Side-chain changes in a nanobody designed against an HPr family phosphocarrier protein

The target is an HPr family phosphocarrier protein from Brevibacillus.

Target sequence: MKKEISITMTRRLLPAQITQLVRDANRFDSYILIEANNRQINVKNPLSAMSFFPSIKGLTIVVRATGSDADQALGCLCPYFREEQQDGV

Starting nanobody, numbered sequentially along the chain: QVQLVESGGGLVQAGGSLRLSCTASGRTSSISDMAWFRQAPGKEREFLATVNRNATFIYYMDSVKGRFTISRDKGKNTVYLQMDSLKPEDTAVYYCTANLDPLSDELYWGQGTQVTVSS

Modelled complex:
């Protein structure tokens, strides 16, 4: 199963969010790539993720998942990019 | 195959400095990014800083920014971590890391070097 979604992030990810994103991505068997600015990285690689997210220009990314759990992977990961502003927690 | 060996760890008093180094061997021509992580007892590994192949991109976690400096020796595939103004909370095993292929989840790790900061 191969799934792809284009996302305009509400804001850049903080380092702590990138760390947790990588941790959550590693829970899935799917092959998961994130693309921006004609670069792609495997989001399960913490070094690639820490290098990539601070270095991209703009807020538009593409998330690609390939595997039997691709839907579950996207459902878990995509909220990191669309997280609403916290209103009083 | 790439092998990473850290050195320069040890015991230092708070406010002191240490310089860590990490030398890559093996198929080092394909190394892209190199980085430092640390792991304190009972905690998860924590990313600290990264530098790309050409030293044109450097990134630091806020917890170490201004105190730690990553640098990279292009000719030897050696990465350094200069650690200044050390605090007891910096006590951890420090790991060197490298990746070869950004499309892979494969990440190479050194064995680690212990840094202990006494108050």
């Amino acid at each position: 199963m191969k799934k792809e979604i284009s996302i305009t992030m509400t804001r850049r990810l903080l380092p702590a969010q990138i760390t947790q994103l990588v941790r959550d991505a590693n829970r899935f068997d799917s092959y998961i790539l994130i693309e921006a600015n004609n670069r792609q990285i495997n989001v399960k690689n913490p070094l690639s993720a820490m290098s990539f997210f601070p270095s991209i220009k703009g807020l538009t990314i593409v998330v690609r998942a390939t595997g039997s759990d691709a839907d579950q992977a996207l459902g878990c990961l995509c909220p990191y990019f669309r997280e609403e502003q916290q209103d009083g927690v | 195959q790439v092998q990473l060996v850290e050195s320069g760890g040890g015991l230092v008093q708070a406010g002191g400095s240490l310089r860590l180094s990490c030398t890559a061997s093996g198929r080092t021509s394909s190394i892209s990014d190199m980085a430092w992580f640390r792991q304190a007892p009972g905690k998860e590994r924590e990313f600290l800083a990264t530098v790309n192949r050409n030293a044109t991109f450097i990134y630091y976690m806020d917890s170490v920014k201004g105190r730690f400096t990553i640098s990279r020796d292009k000719g030897k595939n050696t990465v350094y971590l200069q650690m200044d103004s050390l605090k007891p909370e910096d006590t951890a095993v420090y790991y060197c890391t490298a990746n070869l292929d950004p499309l892979s989840d494969e990440l190479y790790w050194g064995q680690g070097t212990q840094v202990t900061v006494s108050s």

All structures and binding effects described here are computed, and none is measured.

In round 1, the binder changes F57->N + N99->F are predicted to weaken binding greatly. In the starting design, F57 in CDR2 lies against the target's helical S51 and S55, while N99 in CDR3 touches target L47 and hydrogen-bonds to S48. The variant cannot be placed reliably on the target. Either the loss of an aromatic face at 57 or the added bulk at 99 could be responsible.

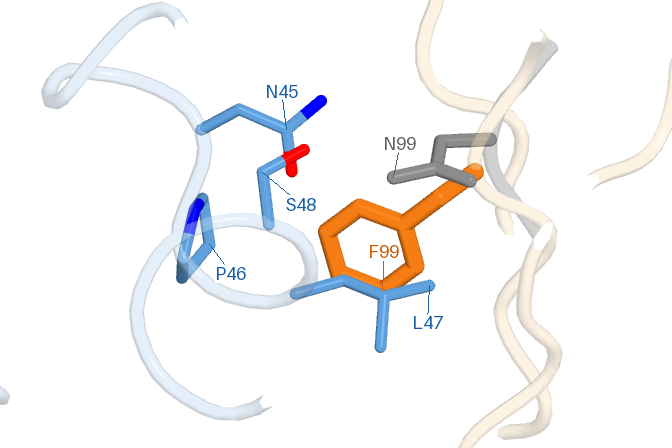
N99->F, overlaid on the earlier pose near target N45, P46, L47 and S48, with the old side chain gray, the new one orange and target residues blue. Throughout, dashed lines are the polar contacts of just the one model drawn; the text counts only contacts that most of the models share.

Round 2 applies F57->W + L107->N to the starting design, and the result is expected to be a weaker binder. Tryptophan enlarges the ring facing target S51 and S55, and asparagine puts a polar amide where CDR3 leucine covered target P46 and L47. That nonpolar patch probably suits leucine better, but the pose is uncertain and the effects cannot be separated.

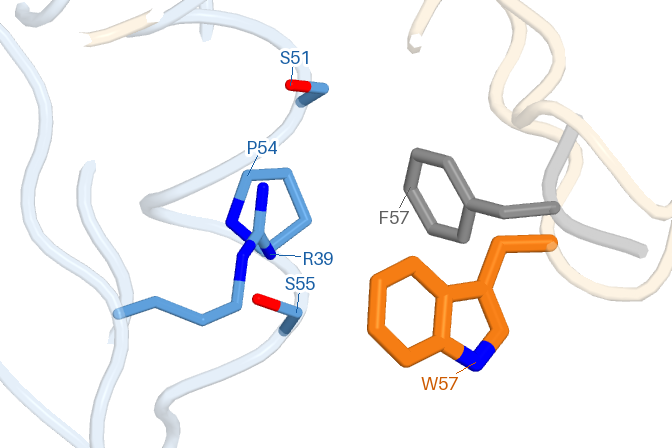
F57->W with target R39, S51, P54 and S55.

E106->D, in round 3, is predicted to impair binding. Binder E106 in CDR3 forms a backbone hydrogen bond with N45 in a target loop, whereas D106 only grazes that residue. Binder P102 gains contact with target I41. Since the charge is unchanged and the lost bond involves the backbone, the shorter side chain may act indirectly by shifting CDR3.

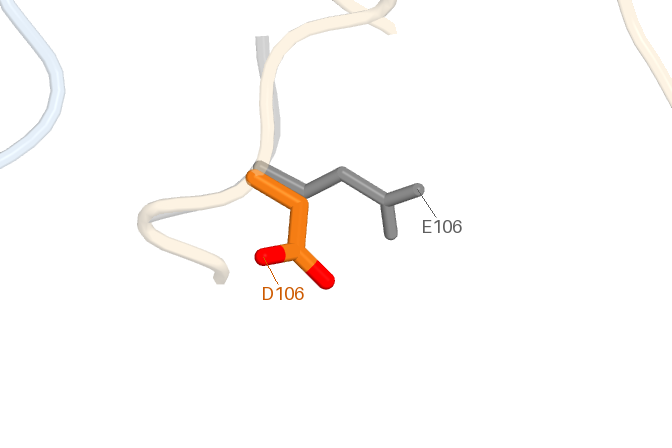
E106->D, with no target residue near enough to be drawn.

Round 4 introduces I58->T, which is predicted to improve binding. Neither isoleucine nor the smaller, more polar threonine makes a consistent target contact from this CDR2 position, so the contacts do not explain the gain. The variant becomes the running best.

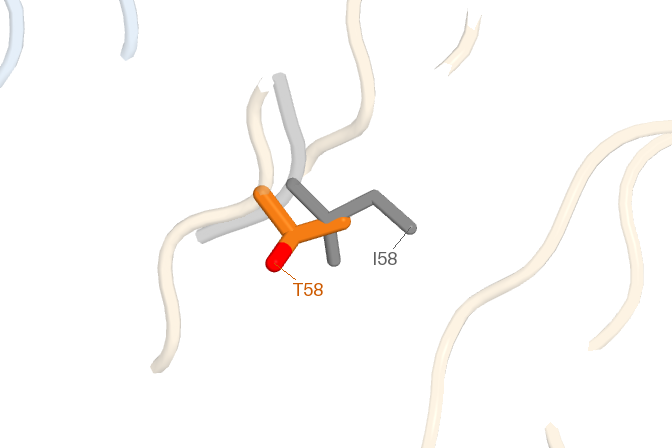
I58->T, with no target residue within drawing range.

With A35->P, the round 5 variant is expected to be a much weaker binder than the running best. The small methyl group of binder A35, at the end of CDR1, rests against target L47. Proline adds a ring and removes a backbone hydrogen-bond donor, which may distort the nanobody strand beneath this contact. No dependable complex emerges.

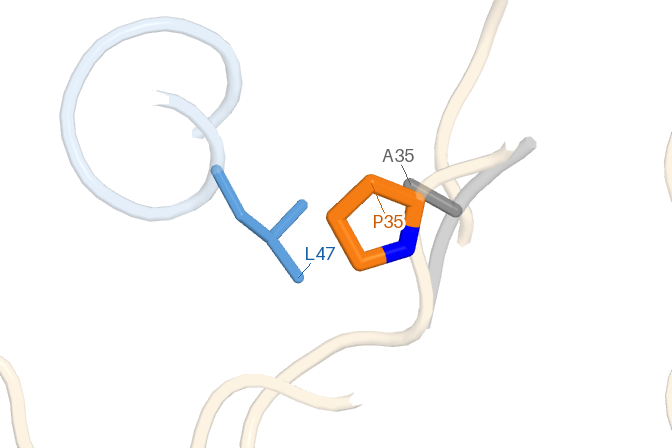
A35->P, overlaid on the earlier pose beside target L47.

Round 6 combines D33->G + A98->G + L107->W and is predicted to impair binding severely. In the running best, D33 in CDR1 touches target L47 and hydrogen-bonds to S51, A98 in CDR3 brushes L47, and L107 lies across N45, P46 and L47. The glycines remove side chains and add flexibility, while tryptophan may crowd the same patch. The variant's position on the target is unresolved.

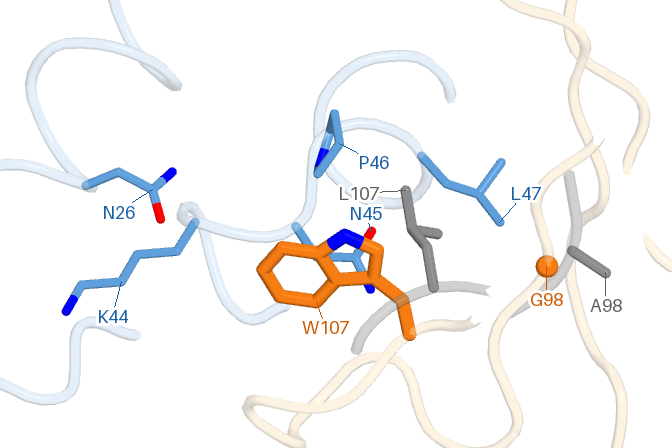
L107->W and A98->G with target N26, K44, N45, P46 and L47.

For L103->I in round 7, predicted binding is essentially unchanged. Isoleucine preserves this CDR3 position's backbone hydrogen bonds to the target strand residues Y31 and N42 and its contact with Q40. It also reaches target L33, and binder P102 meets I41, without evident benefit. The position appears to accept either aliphatic shape, and the running best keeps leucine.

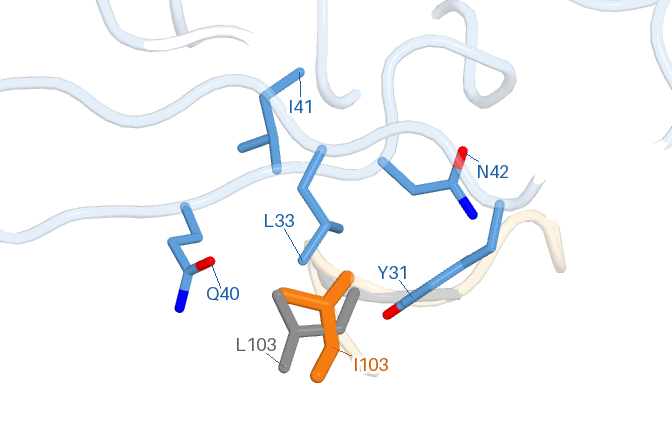
L103->I with target Y31, L33, Q40, I41 and N42.

The round 8 pair, D105->P + E106->D, is predicted to strengthen binding. Binder D105 touched target K44, and P105 touches both K44 and N42, while D106 again gives up the backbone bond to N45. Elsewhere, binder F37 gains contact with target L47 and binder L103 with I41, but binder T50 loses a hydrogen bond to target S51 and binder F57 leaves S55. Proline may stiffen CDR3 in a useful shape. It is not tested alone, however, so the gain belongs to the pair, even though E106->D by itself was unfavorable. Both changes enter the running best.

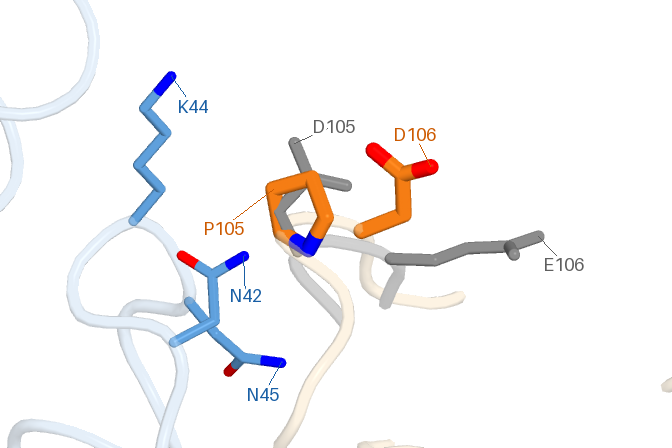
D105->P and E106->D with target N42, K44 and N45.

Round 9 adds D33->P + A98->V + N99->L, giving what is expected to be a stronger binder. Binder P33 touches target L47 and S51 without the aspartate's hydrogen bond, and V98, like the alanine, only skims L47. Binder N99 had hydrogen-bonded to target N45 and S48, whereas L99 sits against L47 and S48. Binder P102 gains a backbone bond to S48, and D106 regains the one to N45. Binder F57 shifts from target S51 toward S55, while binder F37 loses L47 and binder P105 loses K44. A more hydrophobic surround for target L47 plausibly outweighs the lost polar bonds, although no single change can be credited. All three are carried forward.

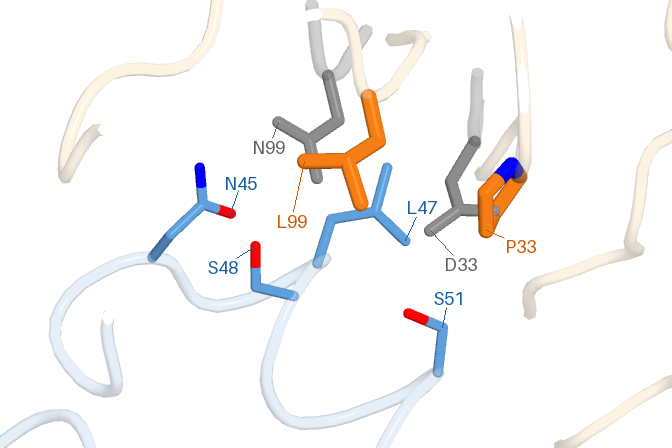
N99->L and D33->P with target N45, L47, S48 and S51.

In round 10, T97->R + P102->E + L103->I is predicted to weaken binding sharply against the new running best. Binder T97 lies at the edge of target L47, P102 makes backbone bonds to N42 and S48, and L103 sits along Q40 and I41 with backbone bonds to Y31 and N42. No reliable arrangement is found for the variant. Isoleucine was tolerated earlier, so the charged replacements at 97 and 102 are the likelier causes.

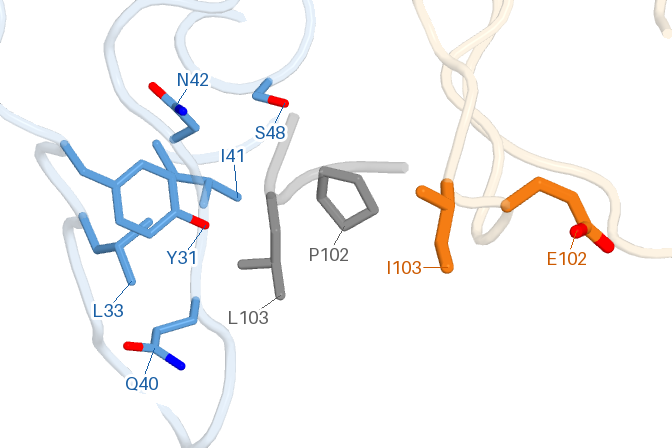
L103->I and P102->E, overlaid on the earlier pose near target Y31, L33, Q40, I41, N42 and S48.

Round 11 retries A35->P on the running best, and it is again predicted to impair binding greatly. The alanine still contacts target L47, and the proline variant again has no well-defined placement. The repeat suggests a problem local to this binder position.

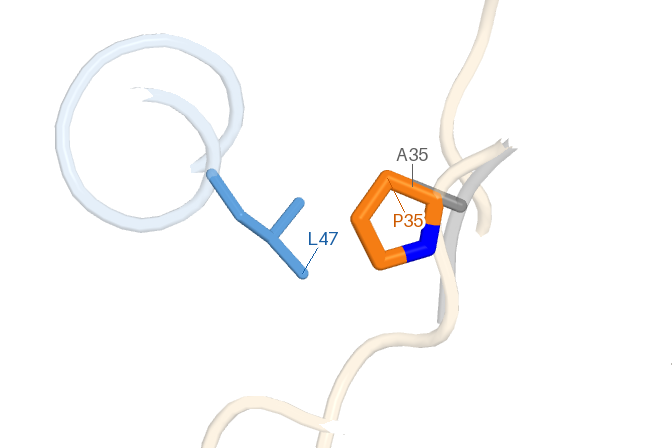
A35->P, overlaid on the preceding design's pose next to target L47.

S104->Y + L107->N, in round 12, yields what is expected to be a far weaker binder. Binder S104 makes a backbone bond to target N45, and L107 covers N45, P46 and L47. A large ring at 104 may not fit beside this target loop, and asparagine again removes nonpolar cover at 107. The modelled complex is too uncertain to distinguish these possibilities.

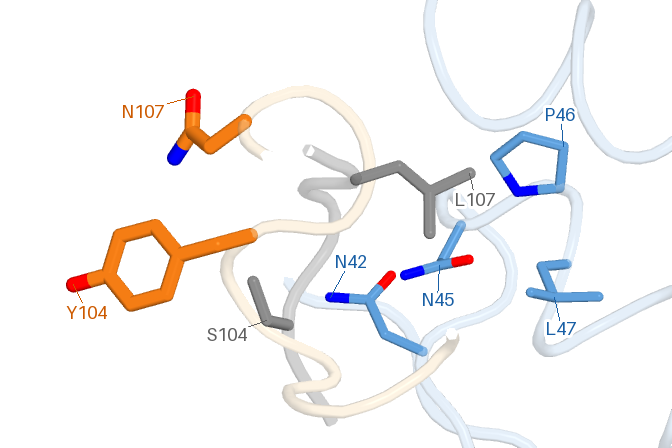
L107->N and S104->Y, overlaid on the earlier pose near target N42, N45, P46 and L47.

Round 13 tests S104->P + D106->N + L107->T, which is predicted to weaken binding by a large margin. Binder S104 and D106 both form backbone bonds to target N45. Proline restricts the backbone at 104, asparagine removes the charge at 106, and threonine offers target P46 and L47 less hydrophobic surface than leucine. Any of these could contribute, and the new contacts cannot be established.

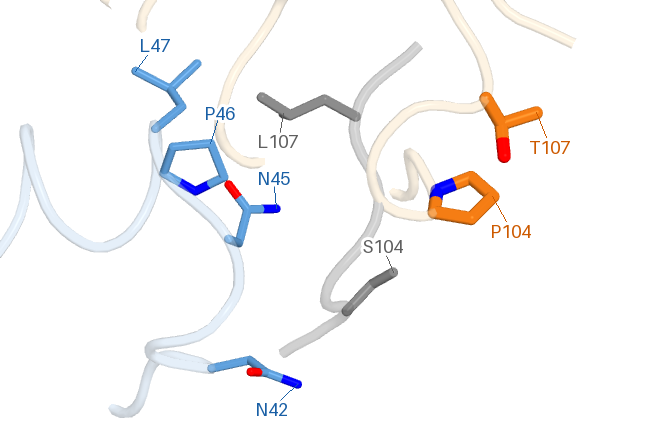
L107->T and S104->P, overlaid on the earlier pose with target N42, N45, P46 and L47.

The single change P102->L in round 14 is predicted to impair binding. Leucine keeps the backbone-to-backbone bond with target N42 and touches I41, but the backbone bond to S48 disappears. Farther away, binder P33 loses target L47 and binder F57 loses S55. These scattered losses suggest that proline shapes CDR3 in a way that seats the whole nanobody.

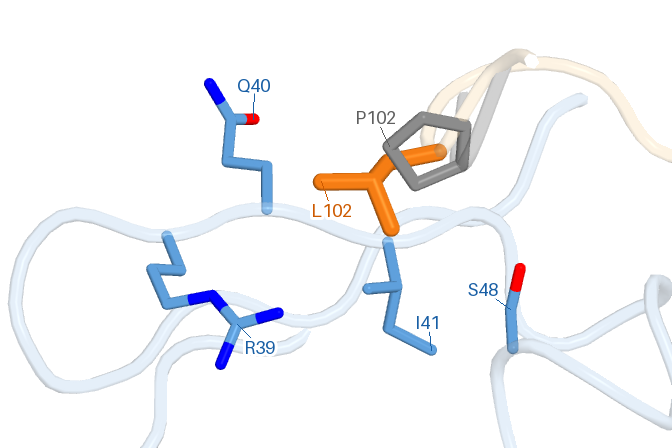
P102->L with target R39, Q40, I41 and S48.

Round 15 brings together F57->T + S104->N + P105->D, and the variant is expected to be a much weaker binder. Threonine removes the binder ring lying on target P54 and S55, asparagine enlarges the residue bonded to target N45, and aspartate replaces the proline resting on target N42. Lost packing and a looser CDR3 are both plausible causes, but there is no trustworthy pose to confirm either.

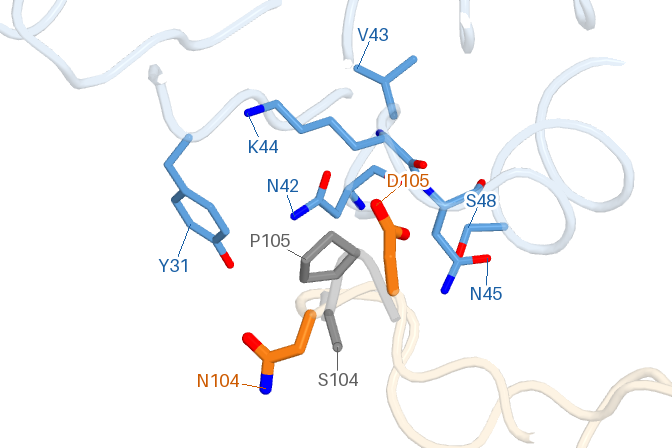
P105->D and S104->N, overlaid on the earlier pose near target Y31, N42, K44, N45 and S48.

In round 16, P102->L + P105->H is predicted to impair binding heavily. Both binder prolines adjoin target N42, and the variant lacking them finds no clear position. The predicted loss exceeds that of P102->L alone, which suggests that histidine at 105 adds a penalty through bulk or backbone freedom.

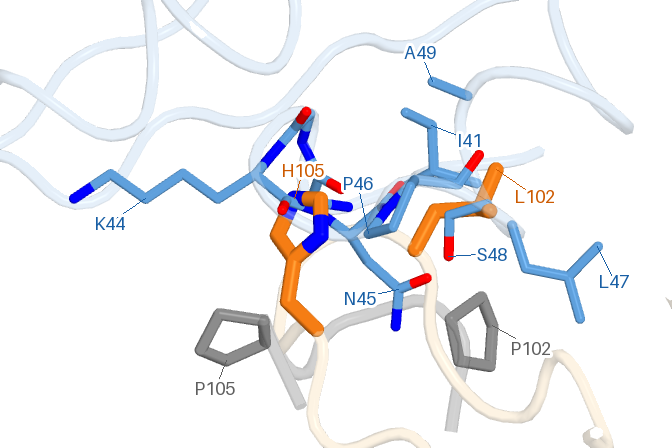
P102->L and P105->H, overlaid on the earlier pose along target I41 through A49.

For round 17, F57->L + P105->D + D106->R is predicted to weaken binding markedly. Leucine offers target P54 and S55 less flat surface than phenylalanine, aspartate again displaces the proline at target N42, and arginine reverses the charge of the binder residue bonded to N45, close to the target's positive K44. The binding arrangement is uncertain, and the loss cannot be assigned to one change.

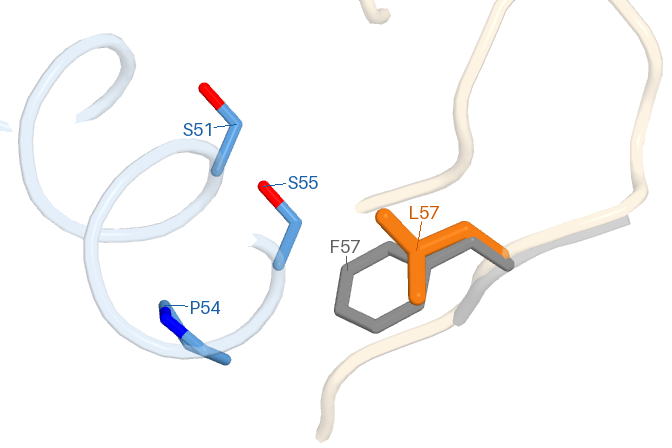
F57->L, overlaid on the earlier pose near target S51, P54 and S55.

The overall best is the round 9 design, carrying D33->P + I58->T + A98->V + N99->L + D105->P + E106->D. It has a confidently modelled interface and is expected to be a much stronger binder than the start.

Final sequence: QVQLVESGGGLVQAGGSLRLSCTASGRTSSISPMAWFRQAPGKEREFLATVNRNATFTYYMDSVKGRFTISRDKGKNTVYLQMDSLKPEDTAVYYCTVLLDPLSPDLYWGQGTQVTVSS

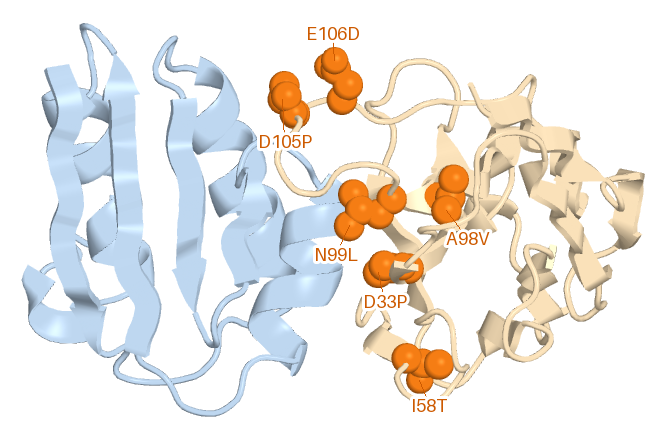
The final complex, with the target pale blue, the binder pale orange and side chains that differ from the start as orange spheres.

The predictions favor a nonpolar surround for target P46 and L47, supplied by binder P33, A35, F37, L99 and L107. Along the target's strands and adjoining loop, they favor a CDR3 whose backbone bonds to Y31, N42, N45 and S48, with prolines at 102 and 105, leucine or isoleucine at 103, a small serine at 104, and aspartate at 106 alongside P105. On the target helices, binder F57 covers P54 and S55, and threonine is preferred at the noncontacting position 58. Binder F47, Y59 and M61 together cover target P15, I18, M50 and P54, and binder E44 forms a salt bridge with target R23, although these positions are never varied.

The predictions most directly disfavor proline at binder position 35, leucine at 102, and aspartate at 106 introduced alone. With less certainty, because the changes come in combinations, they also argue against replacing F57, S104 or L107, adding an aromatic ring at 99, or placing charged side chains at 97 and 102.